# Tuning a minibinder against an ArsR-type helix-turn-helix protein

An arginine on a loop between two strands marked one end of this binding site, offering a charge, hydrogen-bonding groups and a long side chain to pack against. The target was an HTH arsR-type domain-containing protein from the Terrabacteria group, and the binder was an 81-residue helical miniprotein.

Target sequence: MAEENATSQPTHAVCESDGMPEEELLYDLADLFKVFSDTTRIKILYALMSDELSVNDLAEAIGTSQSAVSHQLRILKQSHLVKFRRDGRNIHYSLADDHVLTILDQGLTHICE

Starting binder: MEEALEMLAELAEIEIKLEEEGELTEDDIETAIELIAILVNQIDDEDIIKIFEDVTEEELPEKFKELLEALSEKVKKEINQ

Structure prediction before any mutation:
Amino acid sequence: MAEENATSQPTHAVCESDGMPEEELLYDLADLFKVFSDTTRIKILYALMSDELSVNDLAEAIGTSQSAVSHQLRILKQSHLVKFRRDGRNIHYSLADDHVLTILDQGLTHICE
Amino acid sequence: MEEALEMLAELAEIEIKLEEEGELTEDDIETAIELIAILVNQIDDEDIIKIFEDVTEEELPEKFKELLEALSEKVKKEINQ
């Protein structure tokens, strides 16, 4: 039986495991870190920490083209690290949740120790 | 302008999918809205803005070809200037 206990009543978070996580979850975790493995994407995430920003604002904030920012935002959105809100013709990007900066802060803490 | 042409090409691929399948996924609709919004703000054409700003996600498939043709025409004009 290769099926998970998907609908059984868990008394725990879905992503918790005894010792080694399931292999599929390990692949997802590795993919997540690949998304963080890019300086431009990290700059975008930090630029969004305080407020929503448009593509134009992000391009100005990090010093690159709107096309490059849009490309990276689509990667970040696909990985559920950012979201957008539409207001008429305008698109405003923000961080998907608080975990994004927590991950970055832990990484920086490690590097600066 | 080369970035605009890449975004138009991506929109054209989504439009072909719409014509072949008769519908768009929610992900395709979000991608289309995102790319159209970027192009609309770069071109800053009052007629295109008016069409786009009031289009809902439910209406997007019906308006998609009109928006794409209008954006494509304006991008081509700016390249030829």

Nothing was measured: the structures were modelled, and each sequence change was judged by how a structure predictor rated the interface.

Initially, the binder's first helix met target Ser67 and Arg74, its second ran across the site, and its third lay against the loop carrying target Arg89. Each mutant was compared with the template, the best design up to that point. Residues below are the binder's unless marked as the target's.

## Methionine in place of Glu34, threonine in place of Val55

This pair was predicted to strengthen binding and became the template. In helix 2, Glu34 had hydrogen-bonded to and packed against target Tyr93. Methionine gave up the bond but reached target Leu73, Arg74 and Phe84 as well, suggesting that this largely nonpolar patch suited a flexible, uncharged chain. Loop residue 55 kept its backbone hydrogen bond to target Arg86. Neither substitution was tested alone.

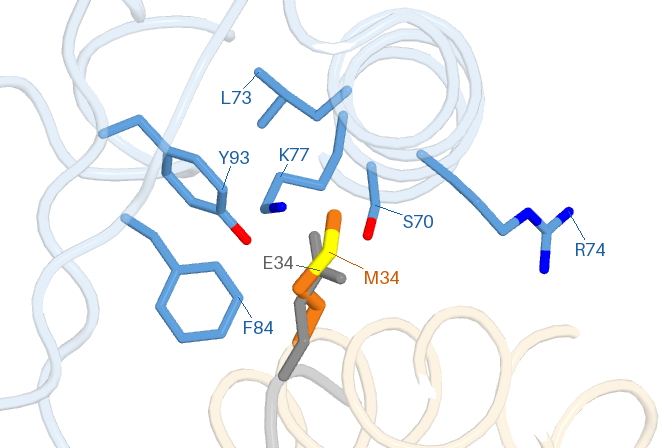
Methionine (orange) in place of Glu34 (gray), with target residues including Leu73, Phe84 and Tyr93 in blue. Each close-up shows one of several predicted models, with close polar atoms joined by dashes; a bond that most other predictions lack is treated as absent in the text.

## Tyrosine in place of Glu10, glutamate in place of Thr31

Predicted affinity was essentially unchanged, so the template stayed. Position 10 in helix 1 traded its salt bridge with target Arg74 for packing, while Glu31 in helix 2 formed a new bridge to that arginine. Loss and gain may have cancelled.

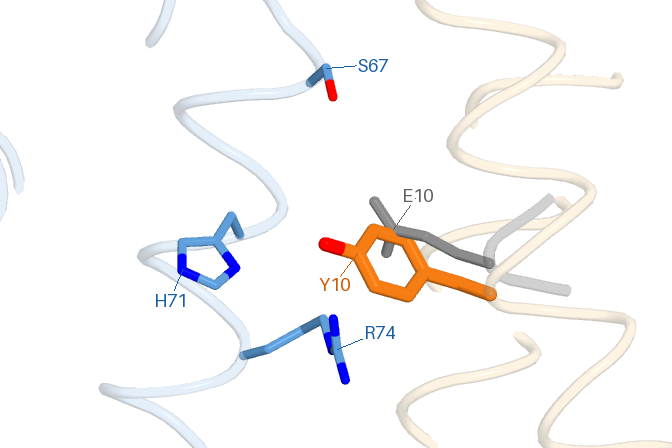
Tyrosine in place of Glu10, with target Ser67, His71 and Arg74.

## Phenylalanine in place of Met7

The mutant was predicted to bind far more tightly and was carried forward. Met7 in helix 1 had made no lasting contact, whereas the ring packed against target Gln66 and Ser67. Glu3 also gained hydrogen bonds to target Ser65 and the neighbouring backbone. The rigid ring probably helped seat helix 1.

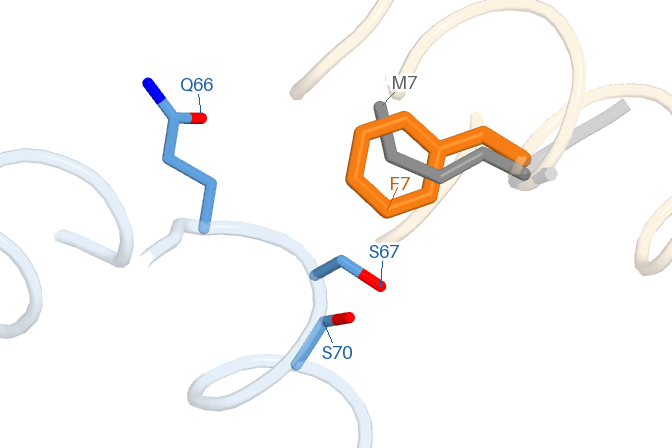
Phenylalanine in place of Met7, with target Gln66, Ser67 and Ser70.

## Valine in place of Ile38, valine in place of Thr55

The predicted effect was negative. Ile38 in helix 2 had packed against the target's Val55, but the shorter valine only grazed target Ser70. Binder position 55 kept its backbone bond, so lost nonpolar packing was a plausible, though unisolated, cause.

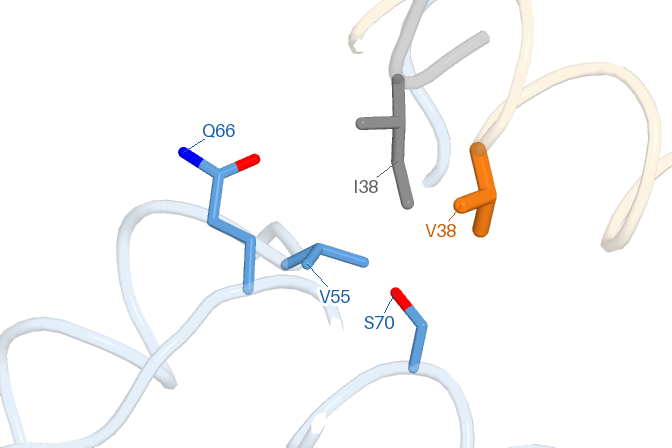
Valine in place of Ile38, with target Val55, Gln66 and Ser70.

## Glutamate in place of Phe52, serine in place of Thr55

This was a much poorer predicted binder, and no reliable complex emerged. Phe52 in helix 3 had packed against target Arg86 and Arg89, and both replaced residues had bonded to target Arg86 through their backbones. An acid near arginines looks attractive, but may not have replaced the ring's broad surface.

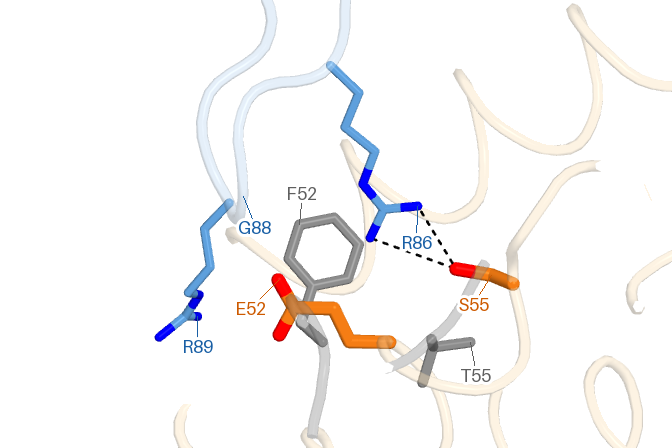
Glutamate in place of Phe52 and serine in place of Thr55, with target Arg86, Gly88 and Arg89.

## Aspartate in place of Ala37

Predicted affinity was lower. This helix 2 position still touched target Ile91, but now pressed a larger, charged group against a hydrocarbon side chain, probably a poor fit.

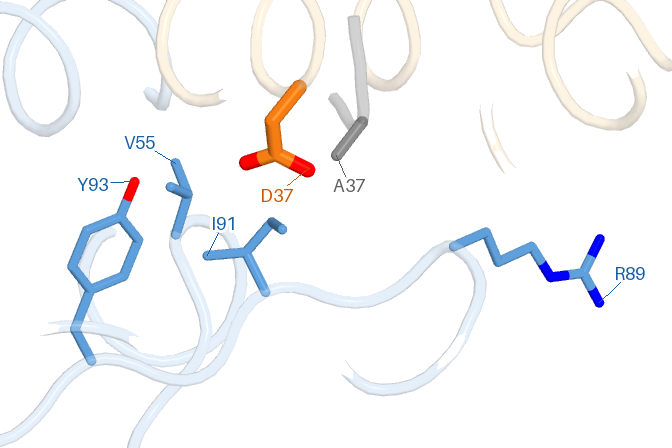
Aspartate in place of Ala37, with target Val55, Arg89, Ile91 and Tyr93.

## Valine in place of Asn41, serine in place of Thr56

These substitutions were predicted to weaken binding greatly. Asn41 in helix 2 had hydrogen-bonded to both the backbone and side chain of target Arg89. Valine's side chain could do neither and merely brushed target Gln66. Loop residue 56 remained marginal to the interface.

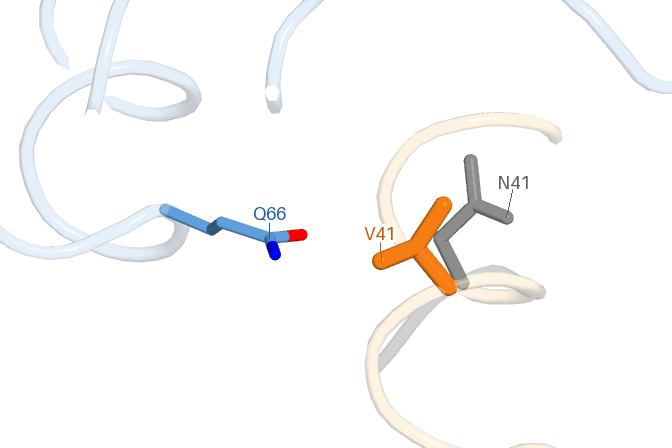
Valine in place of Asn41 near target Gln66, with the earlier binder overlaid on the new pose.

## Methionine in place of Leu35, glycine in place of Glu57

Predicted affinity fell sharply, and the binder could not be placed reliably. Leu35 in helix 2 and Glu57 in helix 4 had only skimmed target Ser70 and Phe84, respectively, so the contacts did not explain the result. Glycine may have destabilized its helix.

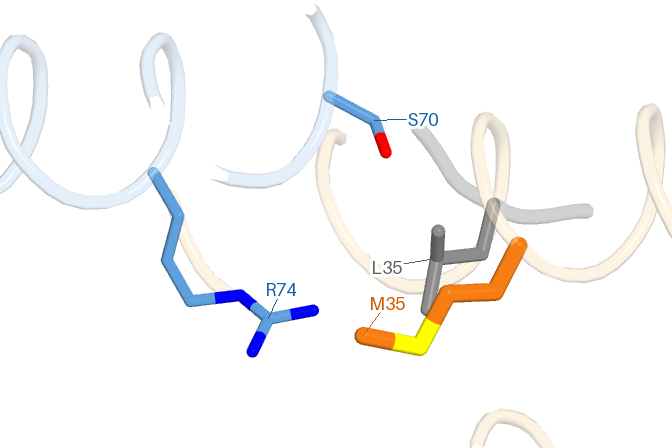
Methionine in place of Leu35, overlaid on the earlier pose, with target Ser70 and Arg74.

## Tyrosine in place of Val40

The mutant was predicted to bind much more weakly. Val40 in helix 2 had packed against target Arg89, but tyrosine found no stable partner, and Glu3 lost its hydrogen bonds. The ring was perhaps too bulky for this spot.

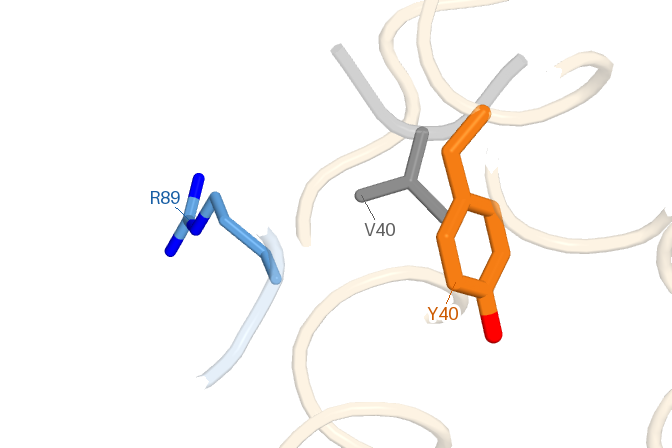
Tyrosine in place of Val40, with target Arg89.

## Valine in place of Asn41, arginine in place of Glu57

The predicted effect was strongly negative. Val41 again lost the bonds to target Arg89, and Arg57 made no steady contact. Two large losses with different partner substitutions implicated the removal of Asn41.

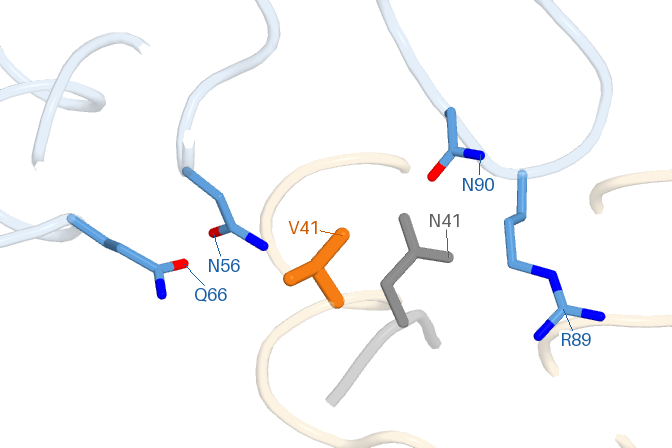
Valine in place of Asn41, with target Asn56, Gln66, Arg89 and Asn90.

## Isoleucine in place of Ala37

This mutant was a far poorer predicted binder. Isoleucine kept target Ile91 and added target Arg89 and Asn90, yet Glu3 lost its hydrogen bonds. Since charged and nonpolar replacements had both fared worse, the position probably had room only for a small residue.

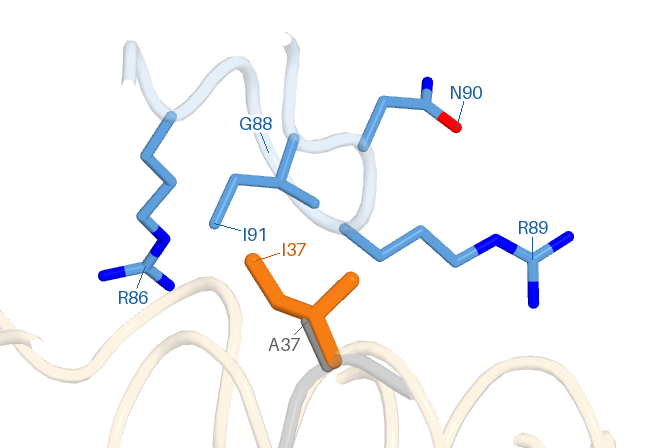
Isoleucine in place of Ala37 near target Arg89, Asn90 and Ile91, with the earlier binder overlaid on the new pose.

## Tyrosine in place of Phe7, methionine in place of Phe52

Predicted affinity was much lower, with no dependable pose. The packing against target Gln66 and Ser67 and against target Arg86 and Arg89 had been altered at once, so either substitution could have been responsible.

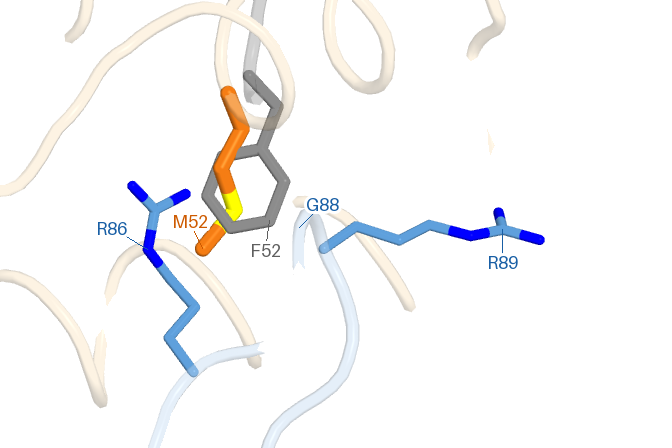
Methionine in place of Phe52, with target Arg86, Gly88 and Arg89.

## Arginine in place of Glu6, glutamine in place of Phe52

The pair was predicted to weaken binding severely, leaving the pose uncertain. Glu6 in helix 1 had hydrogen-bonded to target Ser67. Reversing its charge near a basic surface may have compounded the loss of the Phe52 ring.

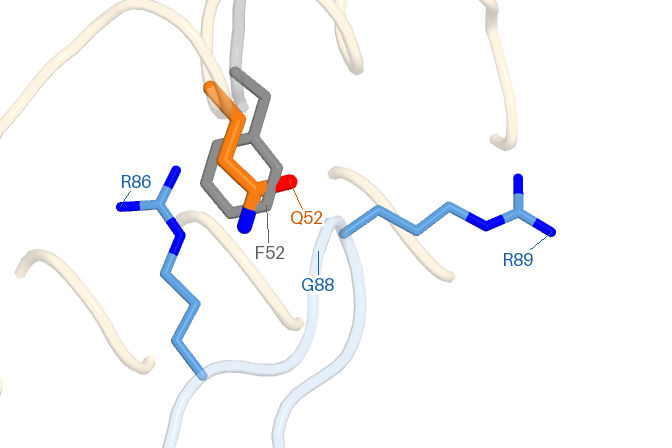
Glutamine in place of Phe52, with target Arg86, Gly88 and Arg89.

## Methionine in place of Glu6, aspartate in place of Glu53

The mutant was predicted to bind more weakly. Met6 lost the hydrogen bond to target Ser67. In helix 3, Asp53 still touched target Gly88 but exchanged packing on target Arg89 for a bond to its backbone, which apparently did not compensate.

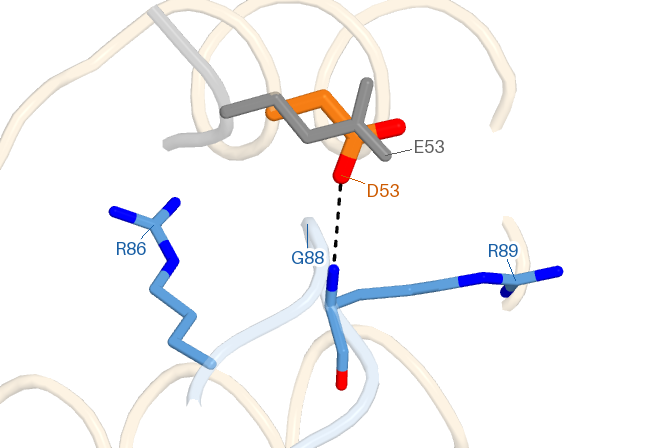
Aspartate in place of Glu53, with target Arg86, Gly88 and Arg89.

## Isoleucine in place of Glu30, tyrosine in place of Phe52

The predicted effect was large and negative, and no convincing complex formed. Isoleucine could not keep the salt bridge from Glu30, in helix 2, to target Lys77. Even this conservative change at position 52 coincided with a heavy loss, although its share was unknown.

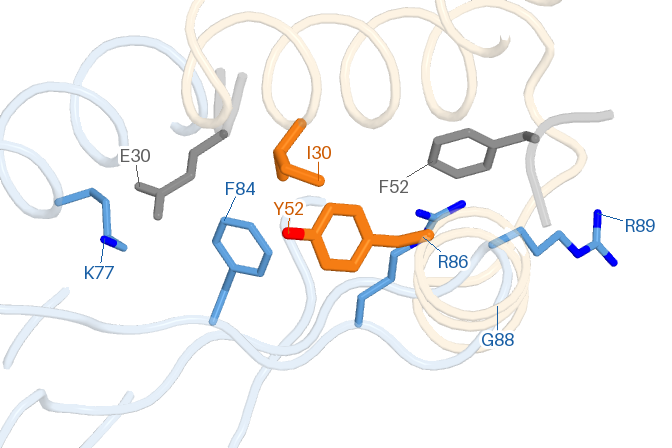
Isoleucine in place of Glu30 and tyrosine in place of Phe52, overlaid on the earlier pose, with target Lys77, Phe84, Arg86 and Arg89.

## Aspartate in place of Glu3, aspartate in place of Thr31

Predicted affinity was higher, and this mutant became the template. Thr31 had packed against target Arg74. Aspartate added salt bridges to both it and target Lys77, which Asp27 now bridged too. Charge pairing plausibly drove the gain. Asp3 kept only its packing on target Ser67, so the Glu3 hydrogen bonds lost in several earlier mutants were apparently dispensable.

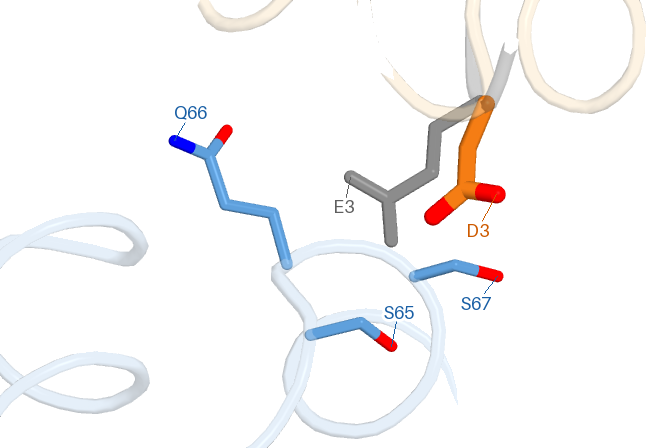
Aspartate in place of Glu3, with target Ser65, Gln66 and Ser67.

## Asparagine in place of Asp27, aspartate in place of Glu30

The predicted effect was neutral, and the template was retained. Positions 27 and 31 in helix 2 lost their salt bridges to target Lys77, while Asp30 kept one. A single acidic partner may have sufficed for that lysine.

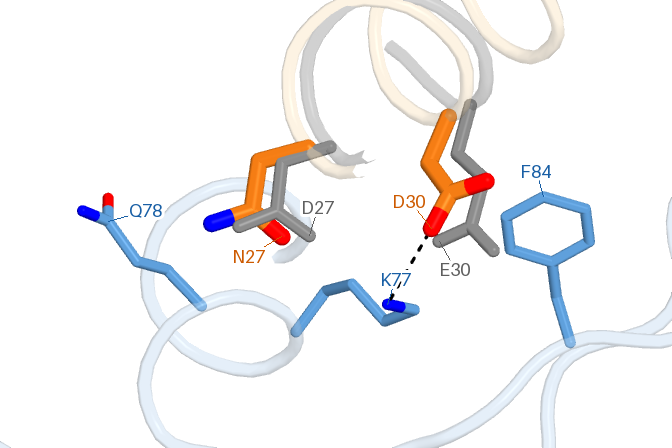
Asparagine in place of Asp27 and aspartate in place of Glu30, with target Lys77, Gln78 and Phe84.

## Tyrosine in place of Asp27, tyrosine in place of Asp31

This was a better predicted binder and took over as template. Both positions gave up their salt bridges. Tyr27 instead packed against target Lys77, Gln78 and His80 and hydrogen-bonded to the histidine. Tyr31 lay against target Arg74, whose salt bridge passed from Glu10 to Asp28. The rings probably covered more surface while nearby acids balanced the charges.

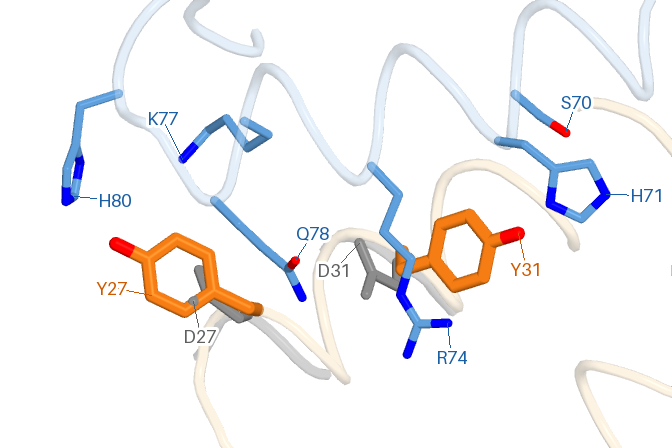
Tyrosines in place of Asp27 and Asp31, with target Arg74, Lys77, Gln78 and His80.

## Aspartate in place of Tyr31, leucine in place of Phe64

The mutant was predicted to bind more weakly and was set aside. Asp31 regained its salt bridges, but Tyr27 lost packing on target Lys77 and His80, hinting that the tyrosines worked together. Position 64 in helix 4 made no steady target contact with either side chain, though it could have affected the fold.

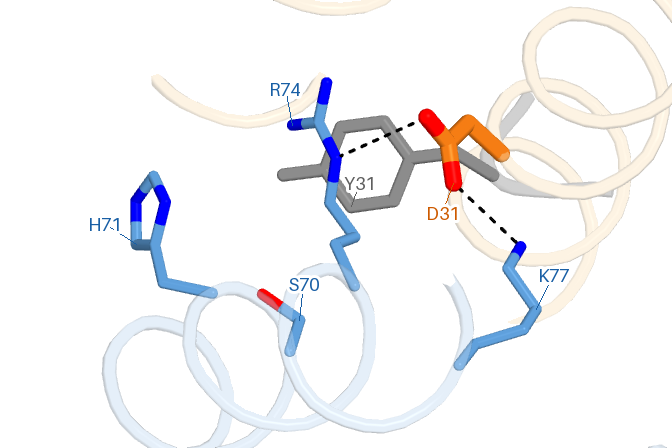
Aspartate in place of Tyr31, with target Ser70, His71, Arg74 and Lys77.

## What this target wants from a binder

The best design was the mutant with tyrosines at 27 and 31, which also carried Asp3, Phe7, Met34 and Thr55. It was predicted to bind far more tightly than the starting design, with a confidently modelled interface.

Final binder: MEDALEFLAELAEIEIKLEEEGELTEYDIEYAIMLIAILVNQIDDEDIIKIFEDTTEEELPEKFKELLEALSEKVKKEINQ

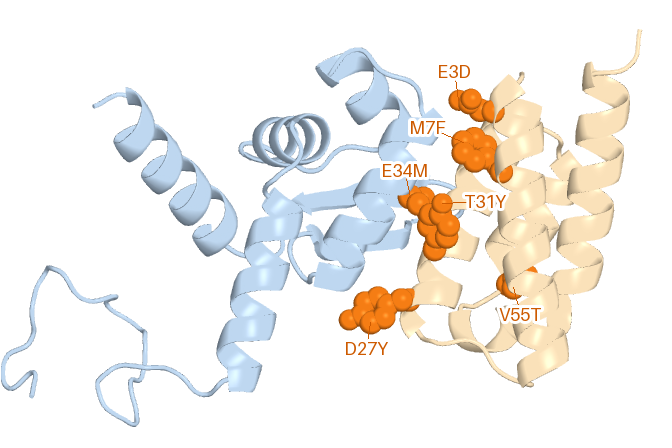
The final complex, with the target pale blue, the binder pale orange and the substituted side chains as orange spheres.

Along the target's helices, the predictions favored aromatic packing: Phe7 against target Gln66 and Ser67, the clearest single gain, and Tyr27 and Tyr31 over the stretch from target Arg74 to His80. Asp28 and Glu30 supplied countercharges, and Glu6 and Glu10 added hydrogen bonds. In the centre, the predictions favored nonpolar side chains of the right size: flexible Met34, small Ala37 and Ile38.

Around target Arg89, they favored keeping compact Val40, hydrogen-bonding Asn41 and aromatic Phe52, with Asp44 providing a salt bridge. They argued against enlarging position 37 or 40 and, on evidence from paired substitutions only, against shortening Ile38, removing the amide of Asn41 or replacing Phe52.